The target is type 2 DNA topoisomerase 6 subunit A from Methanomicrobia, possibly a single domain of it.

Target sequence: MNEELGIPVAVFTDGDPWSYRIYASVAYGAIKSAHLSEFMATPAAKFLGLQPSDIVEYELSTDKLTEQDIGALRSELSDPRFESEYWKEQIQLQLDIGKKAEQQAFAGKGLDFVTEVYLPNRLKEMGMI

Starting minibinder: QVPGYRFVWYPPPESEASKEQREFYRELRLARIGGFKRVLREYRLSEDDRKLVQAMVRYLESQ

Predicted structure:
């Protein structure tokens, strides 16, 4: 077996419901290999952003959720790939604020913000530093 | 693709990206490289996490 299948994955996306489904596809593609789940269950793929909570914490620029976005987020609340406490909280927060963000929201903060603040803080949230 | 690791980065598709968007994503990539290198210098990581972050730097540099 190729070691690449058992190695951690890291994901960067926009902060919208379509992007979370991309993360889920990457993270849970290995579920079809359930007999190998002891290699794939831990650690899970690292979701490095954008999170709904980033919008609030850093006052990122946003767009309003569309009706399609709201429907997708509600569907994700019932999706077993997002049943963790983390994902339920993030998806519900996004519904509550009614906003989404693209990675281009970092332009308004300046790219030194990404280097000096965002990345260290996200890694701290994940317990890596 | 870095051997032994899988990484996903979603800039807009090239066919849809304006020149301005392409430049932004290039700069964002460089900012992320800088951020991960700073983390490697200034923070403690477990051996596995350190290897992951080092692999991320190599991946981003290859884009």
């Amino acid at each position: 077996m190729n070691e690449e299948l058992g190695i951690p994955v890291a994901v960067f996306t926009d902060g919208d419901p379509w992007s979370y489904r991309i993360y889920a596809s990457v993270a849970y593609g290995a579920i079809k290999s359930a007999h190998l789940s002891e290699f794939m269950a831990t650690p899970a793929a690292k979701f490095l952003g954008l999170q709904p909570s980033d919008i609030v914490e850093y006052e990122l620029s946003t767009d309003k959720l569309t009706e399609q976005d709201i429907g997708a987020l509600r569907s994700e609340l019932s999706d077993p790939r997002f049943e963790s406490e983390y994902w339920k909280e993030q998806i519900q927060l996004q519904l509550d604020i009614g906003k989404k963000a693209e990675q281009q929201a970092f332009a308004g903060k300046g790219l030194d913000f990404v280097t000096e603040v965002y990345l260290p803080n996200r890694l701290k949230e994940m317990g890596m530093i | 693709q870095v051997p032994g690791y899988r990484f996903v980065w979603y800039p807009p598709p090239e066919s849809e990206a304006s020149k301005e968007q392409r430049e932004f994503y290039r700069e964002l990539r460089l900012a992320r490289i800088g951020g991960f290198k700073r983390v490697l210098r200034e923070y403690r990581l477990s051996e596995d996490d350190r290897k992951l972050v080092q692999a991320m730097v190599r991946y981003l540099e290859s884009q």

All structures and binding effects described here come from computed models of the complex, not from measurements.

The first variant changes binder R to Y at position 38 and L to I at position 45. Predicted binding is greatly reduced. In the starting design, which is the initial baseline, R38 on the binder's first helix lies against target E116, and loop residue L45 rests on target I129. Tyrosine gives up a positive charge beside an acidic residue, while isoleucine branches closer to the backbone than leucine. Either could matter, but the variant has no reliable modelled position on the target.

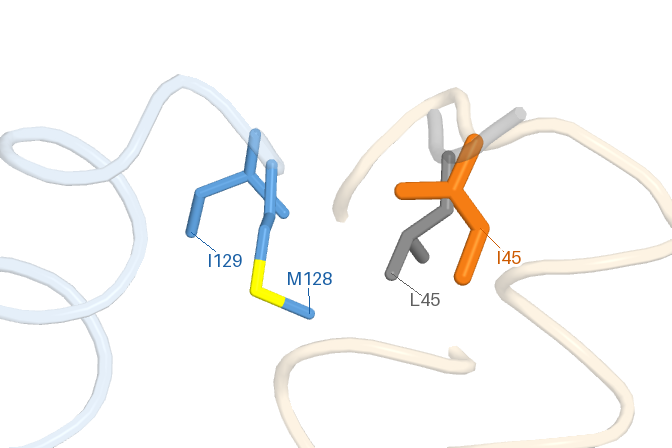
L to I at position 45 near target M128 and I129, overlaid on the baseline pose, with the old side chain gray, the new one orange and target residues blue. Dashes in these pictures mark polar contacts in a single prediction; the discussion ignores those that don't recur across predictions.

With V to E at position 8 and Y to K at position 25, the predicted effect is strongly negative. Binder V8 sits in a strand that forms backbone hydrogen bonds with target A10 and F12, and its side chain meets target V11 and V26. Binder Y25, on the first helix, leans on target Q103 and Q104. The binding mode becomes uncertain, plausibly because glutamate puts a charge among nonpolar groups or because lysine lacks the ring's broad face.

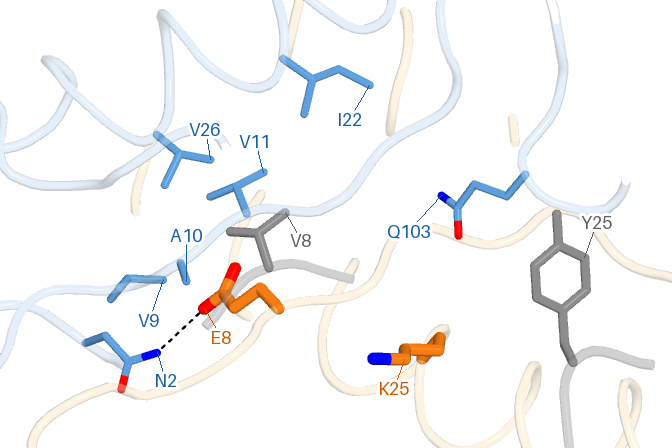
V to E at position 8 and Y to K at position 25, with target residues including V11, V26 and Q103.

Changing P to N at position 3 and A to E at position 31 is predicted to impair binding severely. Binder P3 is a loop residue with no lasting target contact. A31, on the first helix, fits against target L111 and V114, and its backbone hydrogen-bonds to T115. A long, charged side chain probably suits this close approach poorly, although no dependable complex emerges and the proline edit may contribute.

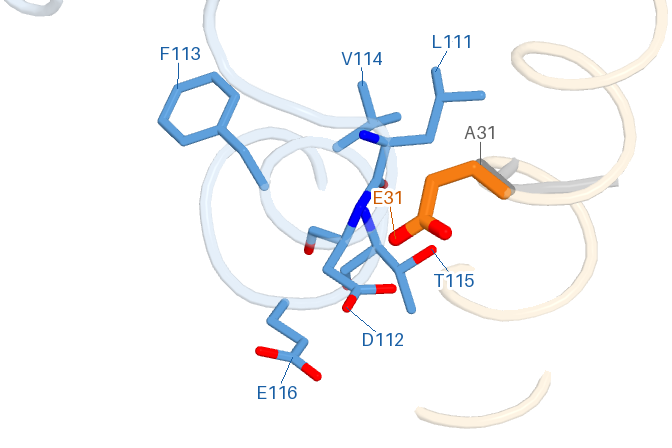
A to E at position 31, overlaid on the baseline pose, near target L111, V114 and T115.

The next variant has R to I at position 6 and L to F at position 28, and predicted binding is improved. Binder R6 pairs its backbone with target A10. I6 keeps that pairing, extends it to P8, and touches I7 and V9. On the first helix, L28 contacts target Q103, L111 and V114, whereas F28 contacts F12, Q103, F106 and V114, suggesting that the ring fills an aromatic hollow more fully.

Elsewhere, binder W9 gains target L48 and binder Y10 trades target I22 for D14. Binder R32 loses its hydrogen bond to target Q103, and binder F36 loses contact with target F12. Neither edit can take sole credit, and both enter the baseline.

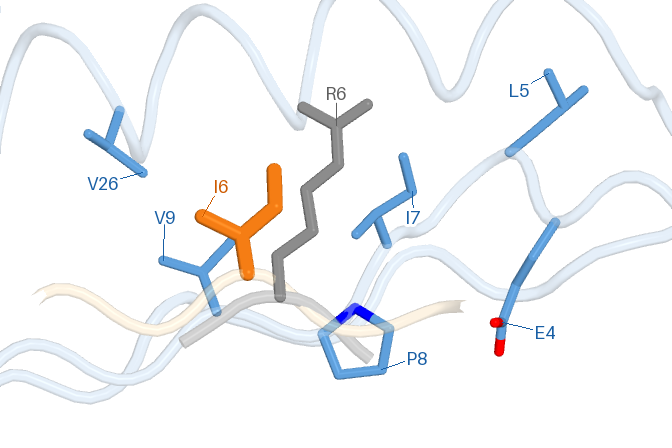
R to I at position 6, with target residues including I7, P8, V9 and V26.

F to E at position 24 together with F to I at position 28 has a large negative predicted effect. Binder F24, on the first helix, covers target Q103, Q104, F106 and A107, next to the hollow occupied by F28. Replacing these rings with a charged group and a smaller, branched one probably strips away much of the helix's packing, and the model cannot place the binder with confidence.

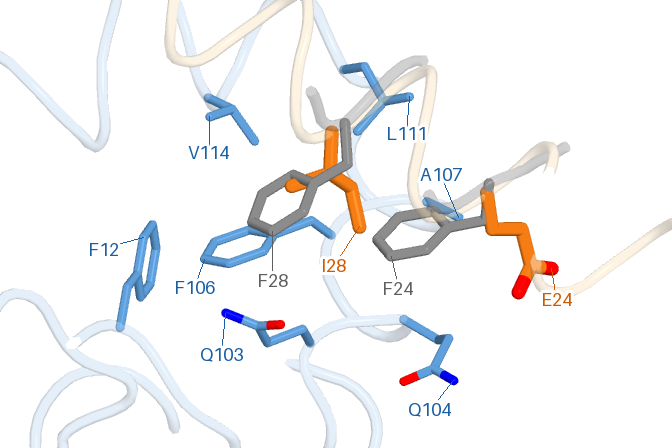
F to E at position 24 and F to I at position 28, overlaid on the baseline pose, near target F12, Q103, F106 and V114.

Restoring I to R at position 6 while changing P to V at position 11 is predicted to improve binding. Binder R6 retains the backbone bonds to target P8 and A10, and its side chain meets V26 in place of I7 and V9. Neither proline nor valine at loop position 11 contacts the target consistently, so any effect there is likely indirect, perhaps through a less constrained backbone.

Nearby, binder W9 gains a hydrogen bond to the backbone of target A10, and the backbone of binder Y10 bonds to target Q103 as its contact with D14 goes. Binder F36 also picks up target L123. The edits' separate shares are unknown. The baseline now carries R6, V11 and F28.

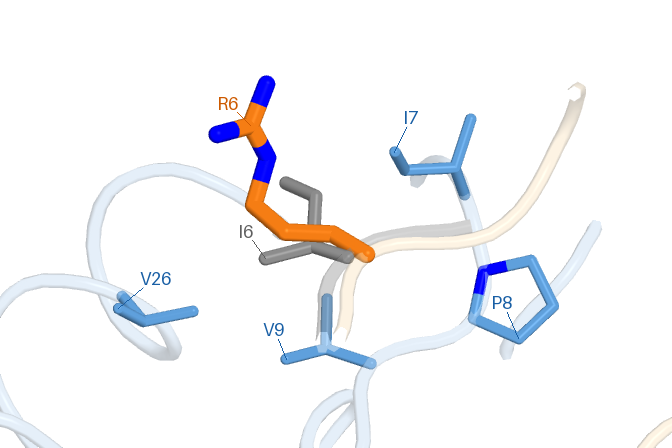
I to R at position 6, with target I7, P8, V9 and V26.

For E to P at position 27 and G to T at position 35, predicted binding is sharply reduced. Both sit in the binder's first helix, where E27 touches target L111 and G35 only grazes target T115 and L119. Proline interrupts helical hydrogen bonding, and threonine adds bulk where glycine leaves room for a close approach. Either might explain why no convincing complex forms.

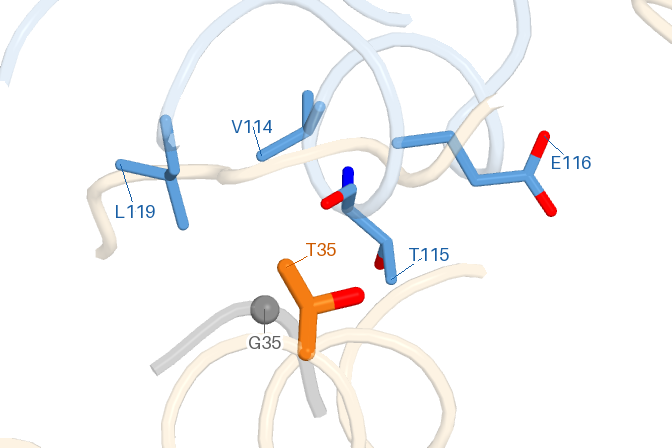
G to T at position 35, overlaid on the baseline pose, near target T115 and L119.

R to K at position 6 with Y to N at position 10 is predicted to impair binding. Binder K6 preserves the backbone pairing with target P8 and A10, but touches V9 instead of V26. Like the tyrosine, binder N10 contacts target T13 and makes backbone hydrogen bonds to F12 and Q103. Binder W9 loses its bond to target A10. That loss or the smaller side chain at position 10 may contribute, but such similar contacts explain the result only partly. The baseline stays.

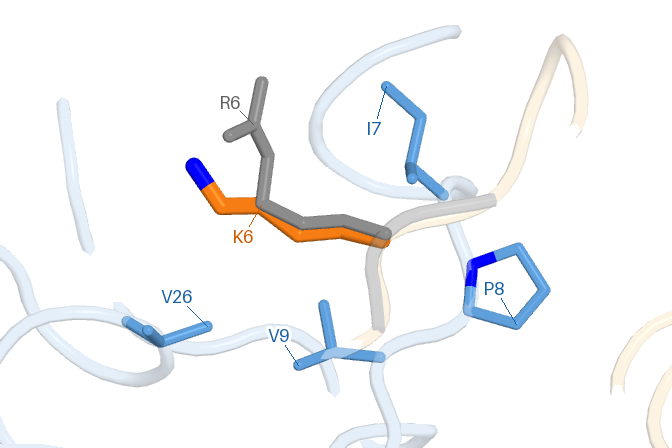
R to K at position 6, with target I7, P8, V9 and V26.

When F to S at position 28 is paired with Y to E at position 43, the predicted effect is strongly negative. In the current baseline, binder F28 nestles among target F12, Q103, F106, L111 and V114, and loop residue Y43 lies on target K124 and I129. Serine would leave the hollow largely empty. Glutamate could attract K124 but offers I129 little nonpolar surface. The binder's placement is unresolved.

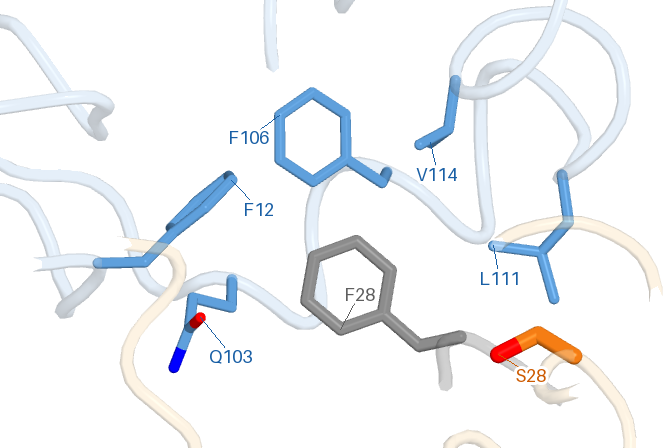
F to S at position 28, overlaid on the baseline pose, among target F12, Q103, F106, L111 and V114.

A variant with F to H at position 24 and F to Y at position 36 is predicted to bind far more weakly. Binder F24 now reaches target L111 as well as its earlier partners, while F36, further along the helix, rests on target L119 and L123. Both replacements are aromatic but more polar, which may be costly against nonpolar side chains. There is no trustworthy bound model to show which matters.

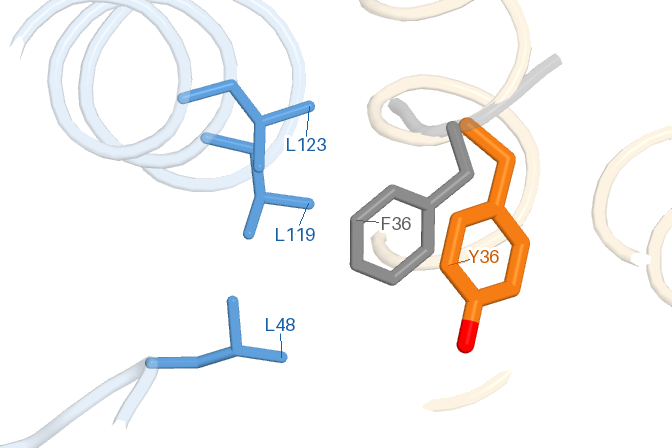
F to Y at position 36, overlaid on the baseline pose, near target L48, L119 and L123.

Y to D at position 25 and F to W at position 36 together reduce predicted binding greatly. Baseline Y25 both lies against and hydrogen-bonds to target Q103 and Q104, and aspartate is probably too short to do the same. Tryptophan may crowd target L119 and L123. Since tyrosine is also larger than phenylalanine, limited room at position 36 would fit both variants, though neither yields a well-defined complex or isolates that edit.

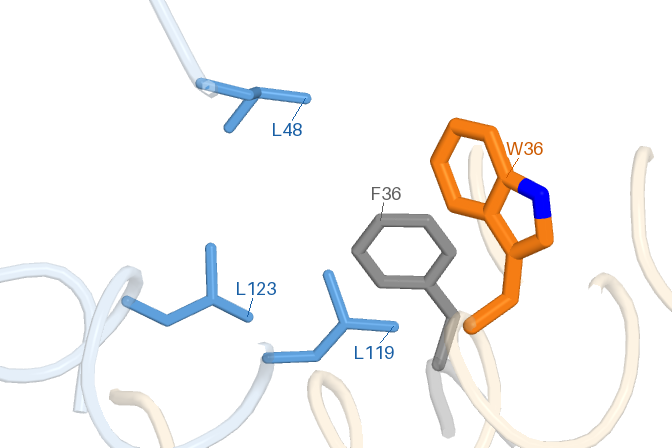
F to W at position 36, overlaid on the baseline pose, near target L48, L119 and L123.

The edits F to Q at position 24 and V to N at position 53 are predicted to impair binding heavily. Glutamine lacks the flat nonpolar face that binder F24 presents to target F106, A107 and L111. Binder V53, on the second helix, only brushes target M128, but asparagine there could destabilize the helix. The model finds no clear binding mode.

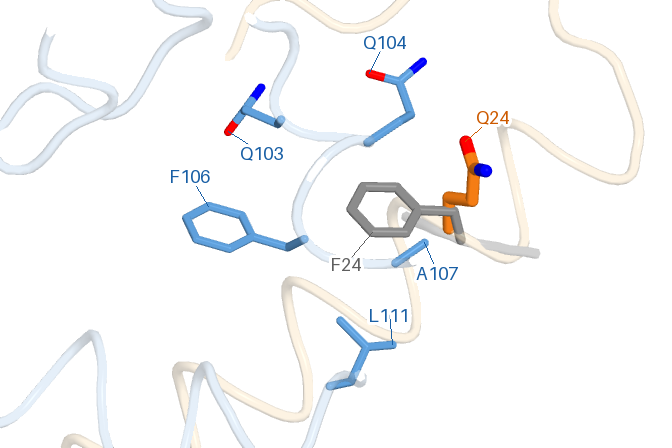
F to Q at position 24, overlaid on the baseline pose, near target Q103, Q104, F106, A107 and L111.

With Y to T at position 10 and V to T at position 53, predicted binding drops steeply. Binder Y10 follows the paired strand, touching target T13 and bonding through its backbone to F12 and Q103. Asparagine keeps these contacts, so losing the ring is an incomplete explanation for the uncertain placement here. Threonine's branching may disturb the loop, or added polarity at position 53 may unsettle the binder's fold.

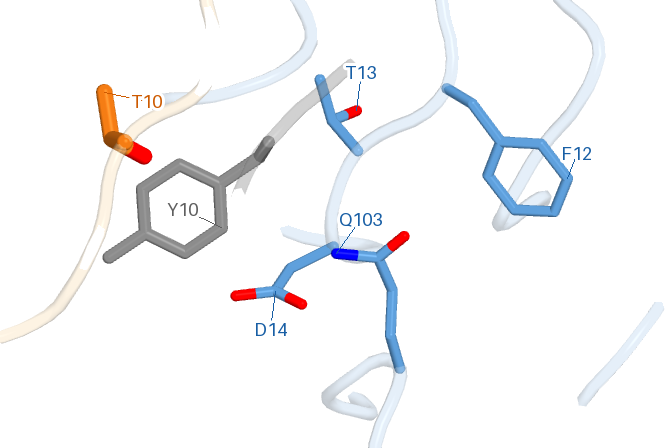
Y to T at position 10, overlaid on the baseline pose, near target F12, T13, D14 and Q103.

Combining Y to A at position 5 with V to L at position 39 has a large negative predicted effect. Binder Y5, in the loop before the strand, covers target P8, and V39 on the first helix fits among target P120, L123 and I129. Alanine removes the ring from the proline, while leucine may be too long for a site that accommodates valine. The resulting model is too uncertain to tell these apart.

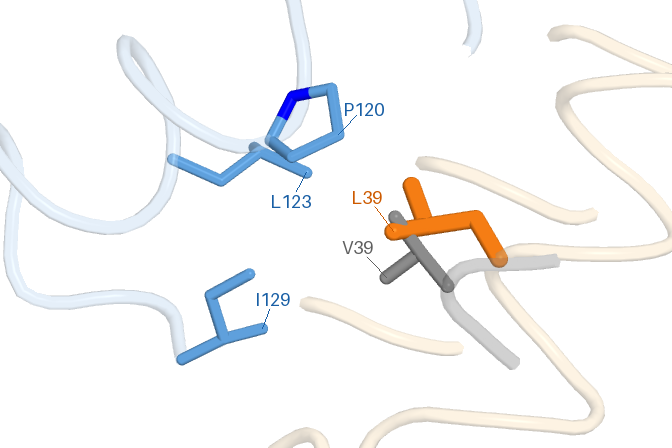
V to L at position 39, with target P120, L123 and I129.

Y to F at position 10 with F to I at position 28 is predicted to impair binding severely, leaving no reliable complex. The first edit removes only a hydroxyl, and binder Y10's hydrogen bonds to the target come from its backbone, so its contacts offer no obvious cause. Isoleucine at position 28 again accompanies a large loss. It may fit target F12, F106 and V114 less well than phenylalanine or the original leucine, which both branch further from the backbone.

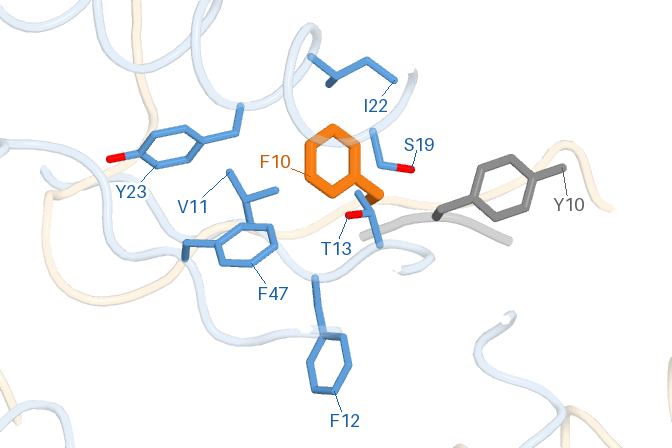
Y to F at position 10, overlaid on the baseline pose, with target residues including F12, T13 and I22.

For F to L at position 24 and Y to S at position 43, the predicted effect is strongly negative. Leucine keeps binder position 24 nonpolar but lacks the flat ring that spans target Q103, Q104, F106, A107 and L111. Serine is probably too small to cover target K124 and I129 as binder Y43 does. The binder has no settled position, and either edit could be responsible.

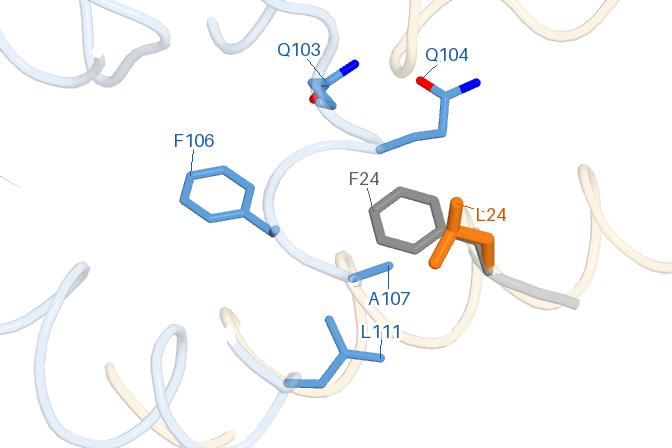
F to L at position 24, overlaid on the baseline pose, near target Q103, Q104, F106, A107 and L111.

The best design overall is the baseline with R6, V11 and F28. It differs from the start only by P to V at position 11 and L to F at position 28. Its predicted binding is greatly improved over the start, and its interface is modelled with confidence.

Final sequence: QVPGYRFVWYVPPESEASKEQREFYREFRLARIGGFKRVLREYRLSEDDRKLVQAMVRYLESQ

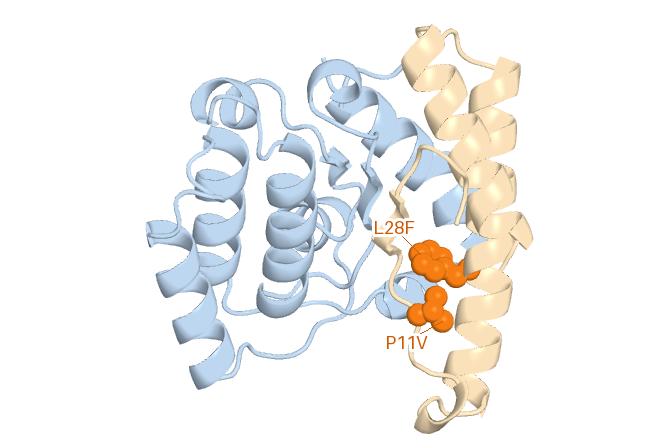
The whole final complex, with the target pale blue, the binder pale orange and side chains that differ from the start as orange spheres.

Because every variant pairs edits, preferences at individual positions remain inferences. The predictions favor a binder whose residues 6 to 10 pair through the backbone with target P8, A10 and F12. Along this stretch they favor Y5 over target P8, nonpolar V8 against V26, W9 against F12 and L48, and Y10 beside T13, with R6 and V11 at either end of the pairing.

On the first helix, they favor phenylalanine at positions 24 and 28 for the surface around target F12, F106, L111 and V114, with Y25 bonding to Q103 and Q104. Small residues suit positions 31 and 35, while F36, V39 and Y43 cover the patch running from target L119 to I129. The changes to avoid, on these predictions, are charge at positions 8 and 31, polar or smaller replacements for the aromatic side chains, extra bulk at positions 35, 36 and 39, polar residues at position 53, and proline within the first helix.